The target was a DUF1236 domain-containing protein from Methylobacteriaceae, with this sequence: MGRLDTRQRTEFRSSITRLGVSPLRDVAFGLAVGTAIPRSVSLHRLPPAIVEIVPEYEGYDFILVRDDIVIIDPDTYEIVDVIPA

The starting binder was a nanobody, numbered here sequentially along its chain: QVQLQESGGGLVQAGGSLRLSCAASGSSVSDYTVGWYRQAPGKEREFVAAILVNGGTNYRDSVKGRFTISRDNAKNTVYLQMNSLKPEDTAVYYCAARPARHPGGGKYWGQGTQVTVSS

A model of the two together, with the target as the first chain:
Amino acid sequence: MGRLDTRQRTEFRSSITRLGVSPLRDVAFGLAVGTAIPRSVSLHRLPPAIVEIVPEYEGYDFILVRDDIVIIDPDTYEIVDVIPA
Amino acid sequence: QVQLQESGGGLVQAGGSLRLSCAASGSSVSDYTVGWYRQAPGKEREFVAAILVNGGTNYRDSVKGRFTISRDNAKNTVYLQMNSLKPEDTAVYYCAARPARHPGGGKYWGQGTQVTVSS
């Protein structure tokens, strides 16, 4: 948790911002790692540039909740990491 | 680090039942999100069901209500009870374990067990 330094977070956010994904605002689920989110939530594929920065995220998807980037296992819908604003 | 061995596959008539087992060694199965996946010939491997560290479960829509995943920590084993089997469920079934609290870890896979559902 929180293993990205400030530069990596900025670079990560820039890559995500360029995608133009609409953030979720008022969610009924918590943002703790290990939380399962509803399967009704639309997931977005992490771009290849992100996997180059953080190879450990290969194969995961994401959502935006307000300003937080929430990394999701697309099979289980489990939150595996949260990158806060 | 964790080693997984599937068992319980076989040939069964449509409408029948099977119980698959995923026996873990080298680590406690309770420290992992454990999932079942399946792969039919010529198709991509697809998610079937998972049990999270906290006991929560998730299912592929097409198996929900027919399949049940469970965990027995004393036996260090995860099960997949498959009821009302259809020919479309024919595949090699694999279990996989991923550490829930250490993102970026890869999955540890079993060798697979064949399930064949005859019409």

All structures and effects on binding were computed, not measured.

According to the structural model, the first substitution, G104K, left binding about where it was. Gly104, in the binder's CDR3, had only grazed the target's Glu56 and Tyr60. A lysine might have paired with that glutamate, but it found no steady partner. The neighbouring Pro103 came to rest against the target's Tyr60, to no evident benefit. The starting design remained the template, the best design so far and the parent of the next mutant.

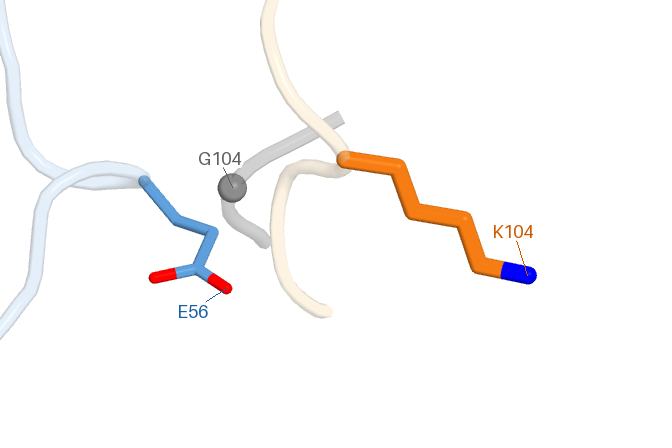
G104K is shown beside the target's Glu56, with the old side chain in gray, the new one in orange and the target in blue. Throughout, dashed lines are the polar contacts of just the one model drawn; the text goes by what most predictions agree on, which may be fewer bonds.

R98S rendered the binder less sticky toward the target in the prediction. Arg98, also in CDR3, had formed salt bridges with the target's Asp73 and Glu78, a job that suits a long side chain ending in a broad, positively charged guanidinium group. Serine has neither the reach nor the charge. The mutant could not be placed reliably on the target, so the loss of those bridges was only the likely cause.

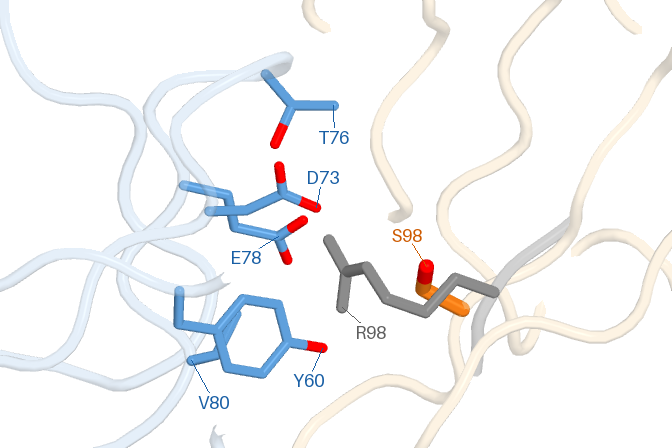
R98S is shown with the target's Tyr60, Asp73, Thr76, Glu78 and Val80.

When A100G was put into the binder, predicted affinity held. Ala100 of CDR3 had lain at the very edge of contact with the target's Val33 and Glu78, and glycine did the same. The methyl group apparently contributed little, and the template was unchanged.

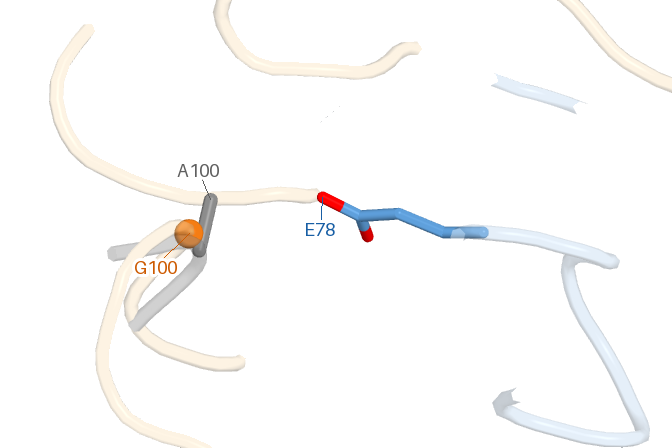
A100G is shown next to the target's Glu78.

R98L yielded a binder expected to grip the target far less firmly than the template did. Leucine offers greasy bulk but nothing to pair with the carboxylates of the target's Asp73 and Glu78, and no convincing bound arrangement emerged. Hydrophobicity seemed a poor replacement for charge at this site.

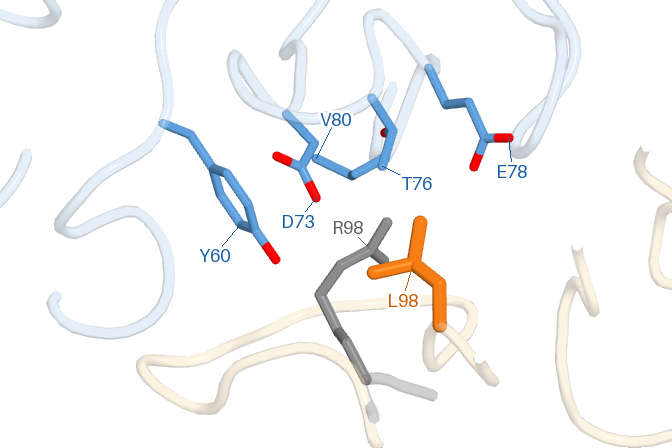
R98L is shown among the target's Tyr60, Asp73, Thr76, Glu78 and Val80.

Computed binding by the R98D mutant trailed far behind that of the template. The way it sat on the target was again uncertain. In the original arrangement, aspartate would have removed the salt bridges and brought a negative charge toward the target's Asp73 and Glu78, probably adding repulsion to the loss.

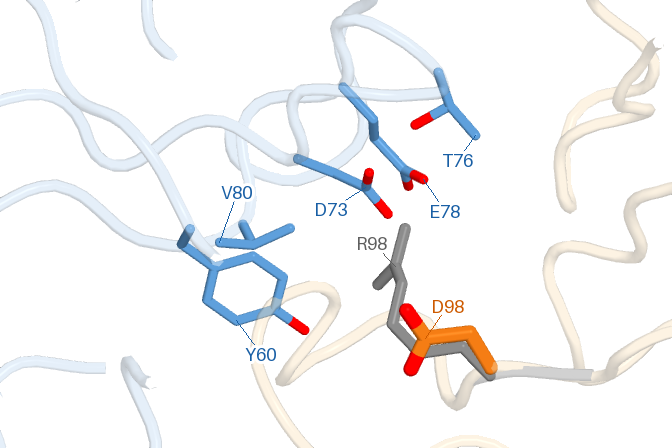
The R98D mutant is laid onto the template's pose, near the target's Asp73 and Glu78.

With G104R, modelled binding stayed much the same. Where glycine had brushed the target's Glu56 and Tyr60, arginine brushed only the glutamate and made no salt bridge. Elsewhere the binder's Asn58 gained a hydrogen bond to the target's Arg39, and its Pro103 settled against the target's Tyr60, but these brought no net advantage. Neither positive side chain tried at position 104 was kept.

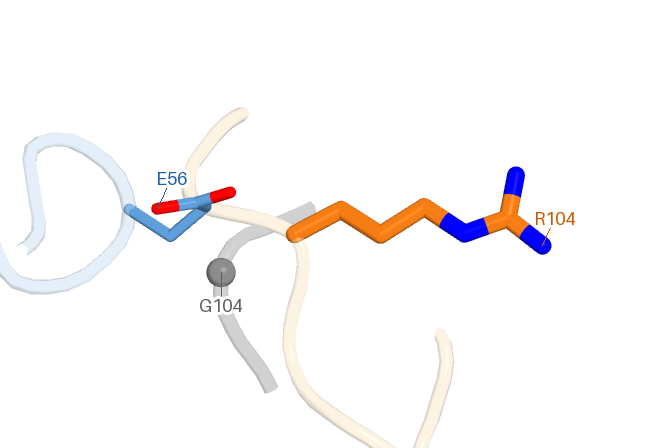
G104R is shown beside the target's Glu56.

According to the model, R98T sharply decreased binding. Threonine can form hydrogen bonds, but it is short and neutral, a poor stand-in for an arginine spanning the target's Asp73 and Glu78. With no trustworthy structure for either mutant, the contacts could not explain why threonine cost more than serine had.

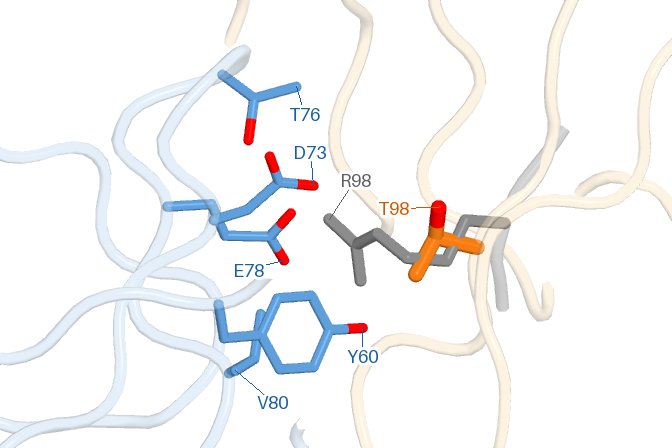
R98T is shown with the target's Tyr60, Asp73, Thr76, Glu78 and Val80.

G56E made the binder stickier in the prediction. Gly56, in the binder's CDR2, had made no lasting contact, whereas the new glutamate hydrogen-bonded to the backbone of the target's Ala36. That residue lies in a strand, and a carboxylate is a good acceptor for an exposed backbone amide, so the added bond plausibly accounted for the gain. This mutant became the template.

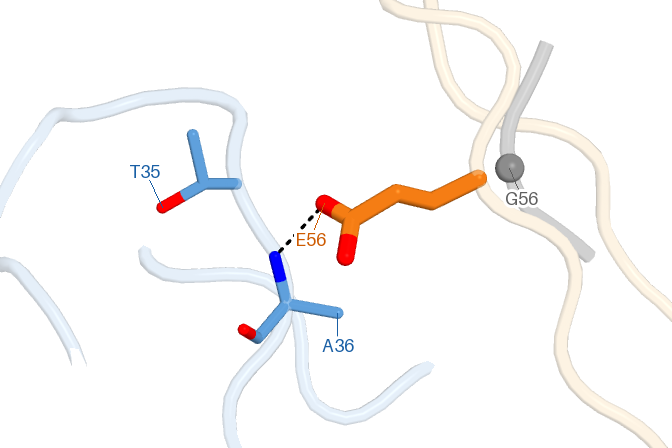
G56E is shown alongside the target's Thr35 and Ala36.

When V29L went into the new template, computed affinity hardly moved. Neither valine nor leucine at this CDR1 position engaged the target steadily. Over in CDR3, Pro103 picked up a contact with the target's Tyr57, but that made no appreciable difference, and the substitution was not carried forward.

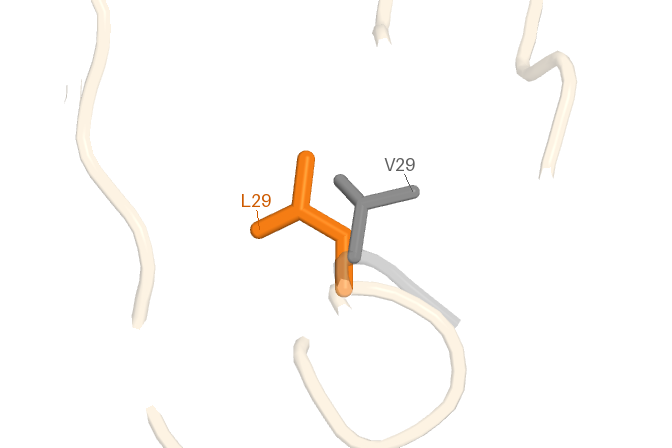
V29L is shown with no target residue close enough to be drawn.

E56Y gave a binder predicted to hold the target less firmly than the template. The tyrosine lay against the target's Ala36 without making the glutamate's hydrogen bond to its backbone, and the binder's Leu52 lost its packing against the target's Thr35. A specific polar bond appeared to be worth more here than an aromatic surface.

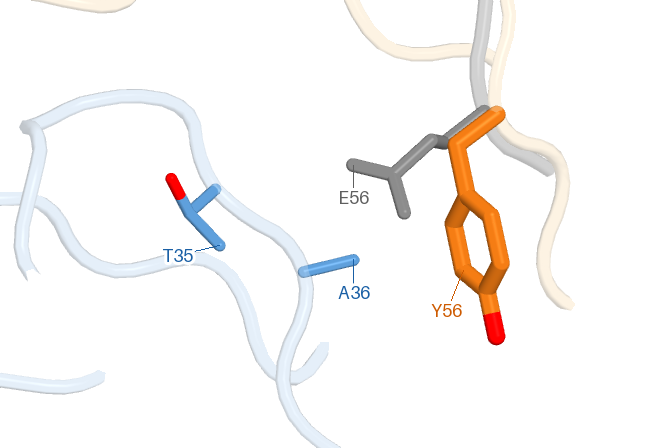
E56Y in the binder is shown with the target's Thr35 and Ala36.

Modelled binding by the V53A mutant surpassed that of the template. Position 53 in CDR2 had no stable contact with the target before or after, so the interface changes all lay elsewhere. In CDR3, Arg101 now packed against the target's Val33, Pro103 met the target's Tyr57, and Lys107 formed a salt bridge with the target's Asp75, while Thr33 in CDR1 lost its packing against the target's Glu78. The smaller side chain may have let the loops seat differently, although the contacts did not reveal how. The template now carried G56E+V53A.

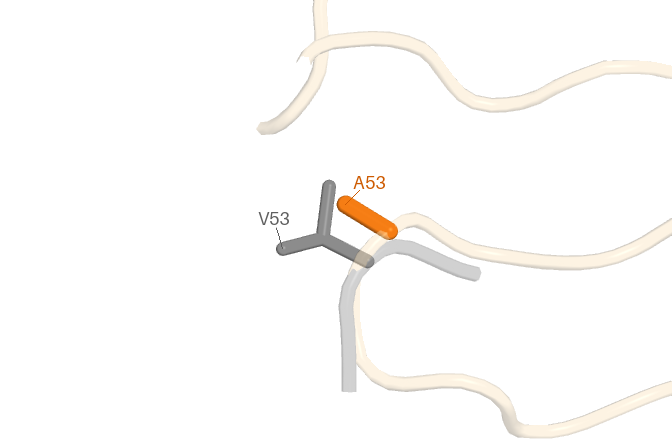
V53A is shown on its own, as no target residue lies near enough to be drawn.

For K107L, the prediction was much weaker binding. Lys107 had been paired with Asp75, in a loop of the target, and leucine cannot make that salt bridge. The model no longer settled on a reliable complex, which suggested that this template leaned heavily on the charge pair.

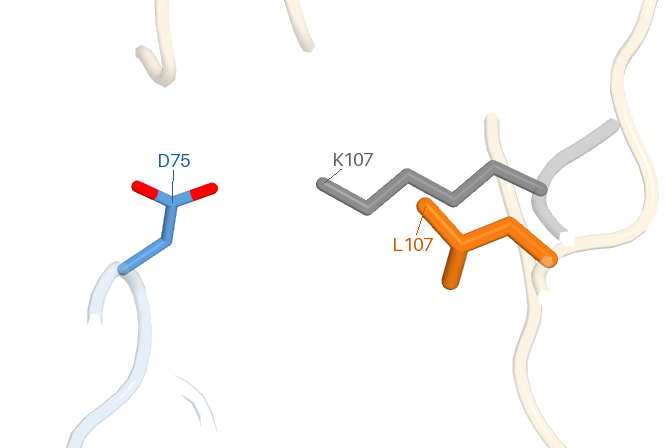
K107L is shown next to the target's Asp75.

According to the model, R98L, now made in the G56E+V53A template, greatly decreased binding. Without the arginine that had bridged to the target's Asp73 and Glu78, the binder again had no well-defined position. The contacts gained in CDR2 and CDR3 evidently could not make up for it.

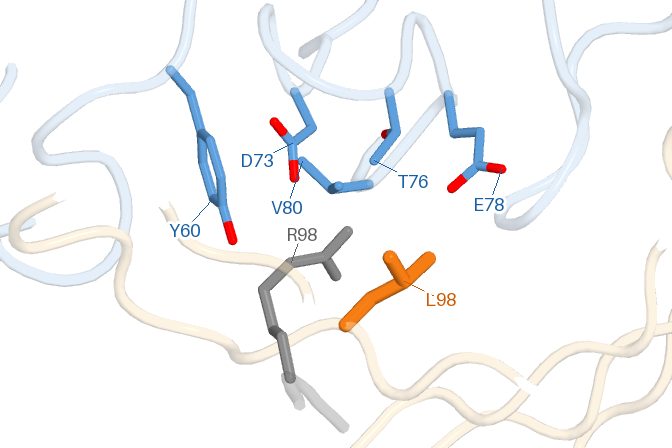
R98L in the G56E+V53A background is shown with the target's Asp73, Glu78 and their neighbours.

E56W left the binder less sticky in the calculation. The binder's Glu56 had both packed against the target's Ala36 and hydrogen-bonded to its backbone, while tryptophan, for all its size, scarcely reached that residue. As with tyrosine, the likely cost was the missing hydrogen bond, and the glutamate stayed.

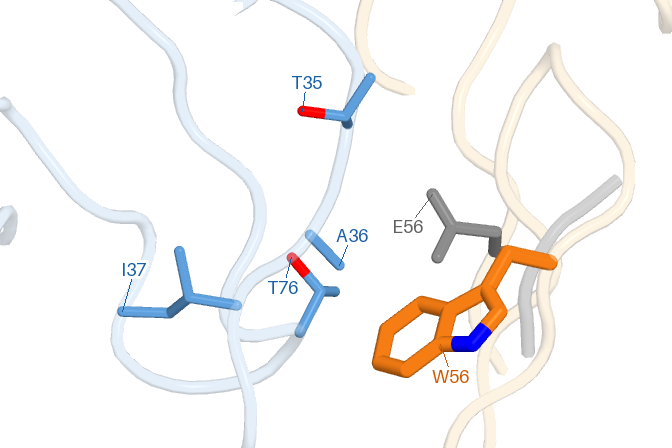
E56W in the binder is shown with the target's Thr35, Ala36, Ile37 and Thr76.

When R101K was introduced, expected affinity was essentially unchanged. Arg101 in CDR3 had lain across the target's Val33 and Gly34, and lysine kept the contact with Val33. Both side chains have a long aliphatic stem that can cover a small hydrophobic residue, which may be why the exchange was tolerated. The template kept its arginine.

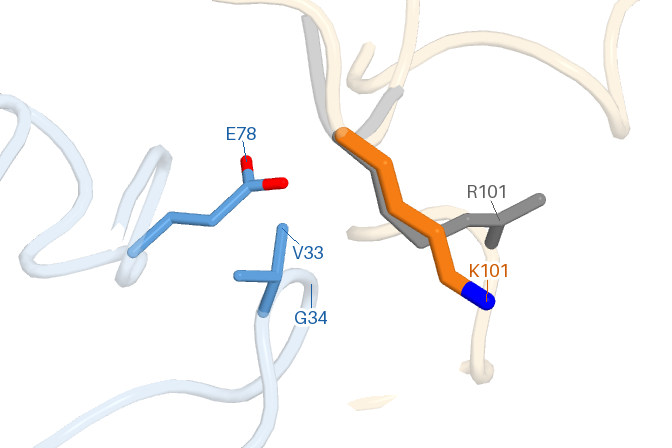
R101K is shown with the target's Val33, Gly34 and Glu78.

H102R yielded a binder modelled to grip more firmly than the template. His102 in CDR3 had only skimmed the target's Tyr60, and arginine made similarly light contact with Tyr60 and Val80, too little to explain the gain. Nearby, however, the binder's Gly104 formed a backbone-to-backbone hydrogen bond with the target's Glu56. The framework residue Phe47 also regained its packing against the target's Arg39, while the binder's Pro103 gave up a backbone hydrogen bond to the target's Tyr60. The benefit was perhaps indirect, through an adjustment in how CDR3 lay, and the substitution joined the template.

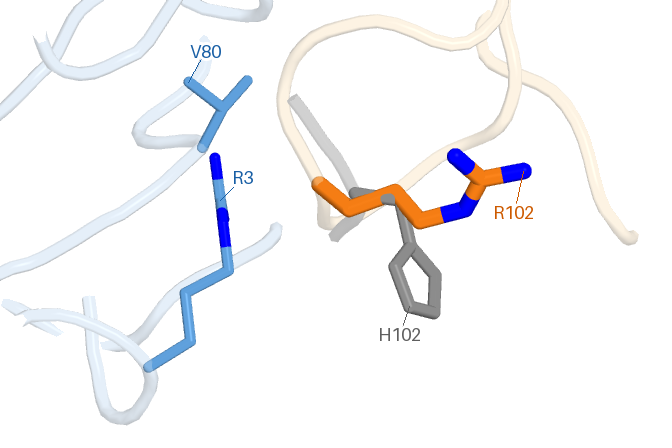
H102R is shown with the target's Arg3 and Val80.

Predicted binding by the R98L mutant of this template fell far short of its parent's. As in the earlier backgrounds, leucine could not replace the salt bridges to the target's Asp73 and Glu78, and no dependable complex was found. Improvements around Arg98 had not made it dispensable.

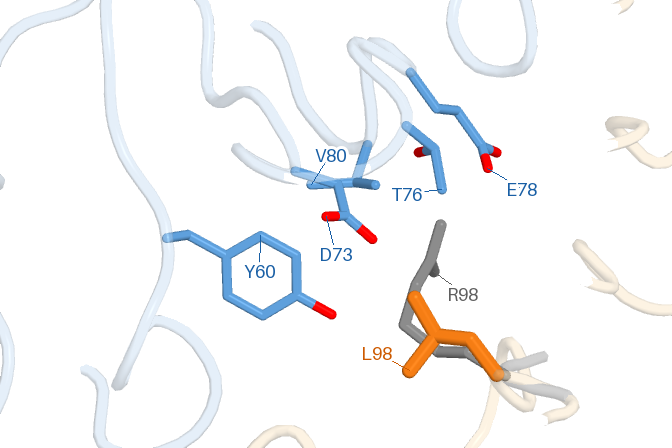
The R98L mutant is laid onto the pose of the G56E+V53A+H102R template, near the target's Asp73 and Glu78.

With R101T, computed binding worsened greatly. In this template Arg101 had covered the target's Val33 and Gly34 and made a backbone hydrogen bond to the target's Glu78. Threonine kept none of these contacts, and the binder's Pro103 also came away from the target's Glu56. Since lysine had been tolerated in the preceding template, the position probably needed length, positive charge or both, and a short, β-branched residue may also have disturbed the loop's backbone. The substitution was dropped.

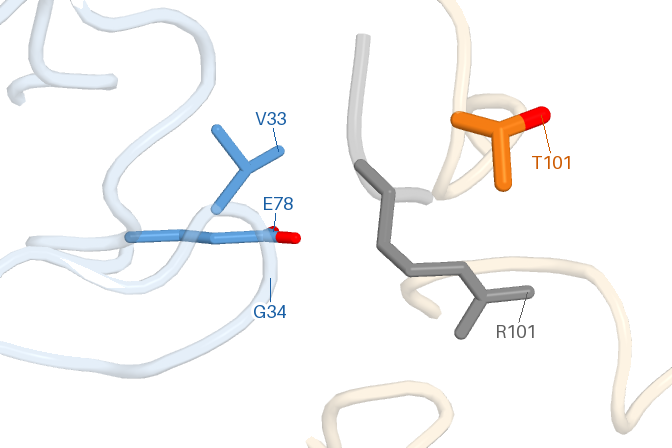
R101T is shown with the target's Val33, Gly34 and Glu78.

The best design overall was G56E+V53A+H102R, which was predicted to bind far better than the starting nanobody and had a confidently modelled interface. Its sequence was: QVQLQESGGGLVQAGGSLRLSCAASGSSVSDYTVGWYRQAPGKEREFVAAILANGETNYRDSVKGRFTISRDNAKNTVYLQMNSLKPEDTAVYYCAARPARRPGGGKYWGQGTQVTVSS

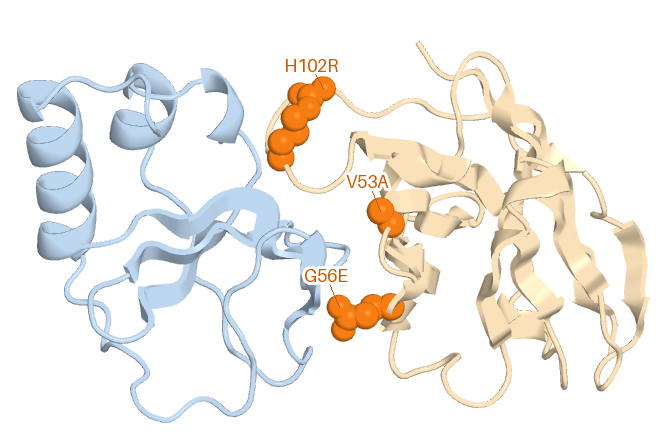
The whole final complex is shown with the target in pale blue, the binder in pale orange and the side chains of G56E+V53A+H102R as orange spheres.

What the predictions favoured most clearly was positive charge placed against the target's acidic cluster, with the binder's Arg98 facing Asp73 and Glu78 and its Lys107 facing Asp75. They also favoured a long basic side chain at binder position 101, lying over the target's Val33, and a glutamate at binder position 56 to bond with the backbone of the target's Ala36. A small alanine at 53 and an arginine at 102 helped, apparently indirectly.

Other binder residues supported the modelled interface but were never varied, so their preferences remained untested. Thr33, Tyr37 and Asn58 hydrogen-bonded to the target's Glu78, Asp75 and Thr76 backbone, respectively. Phe47, Ala50 and Leu52 supplied hydrophobic packing around the target's Thr76 and Ala36, and Pro103 nestled among the target's Glu56, Tyr57, Tyr60 and Val80.

The predictions argued against short, hydrophobic or acidic replacements for the binder's Arg98, and against leucine at 107, threonine at 101 and large aromatics at 56. They were indifferent to the substitutions tried at 29, 100 and 104, where even a positive side chain close to a target glutamate brought no computed gain.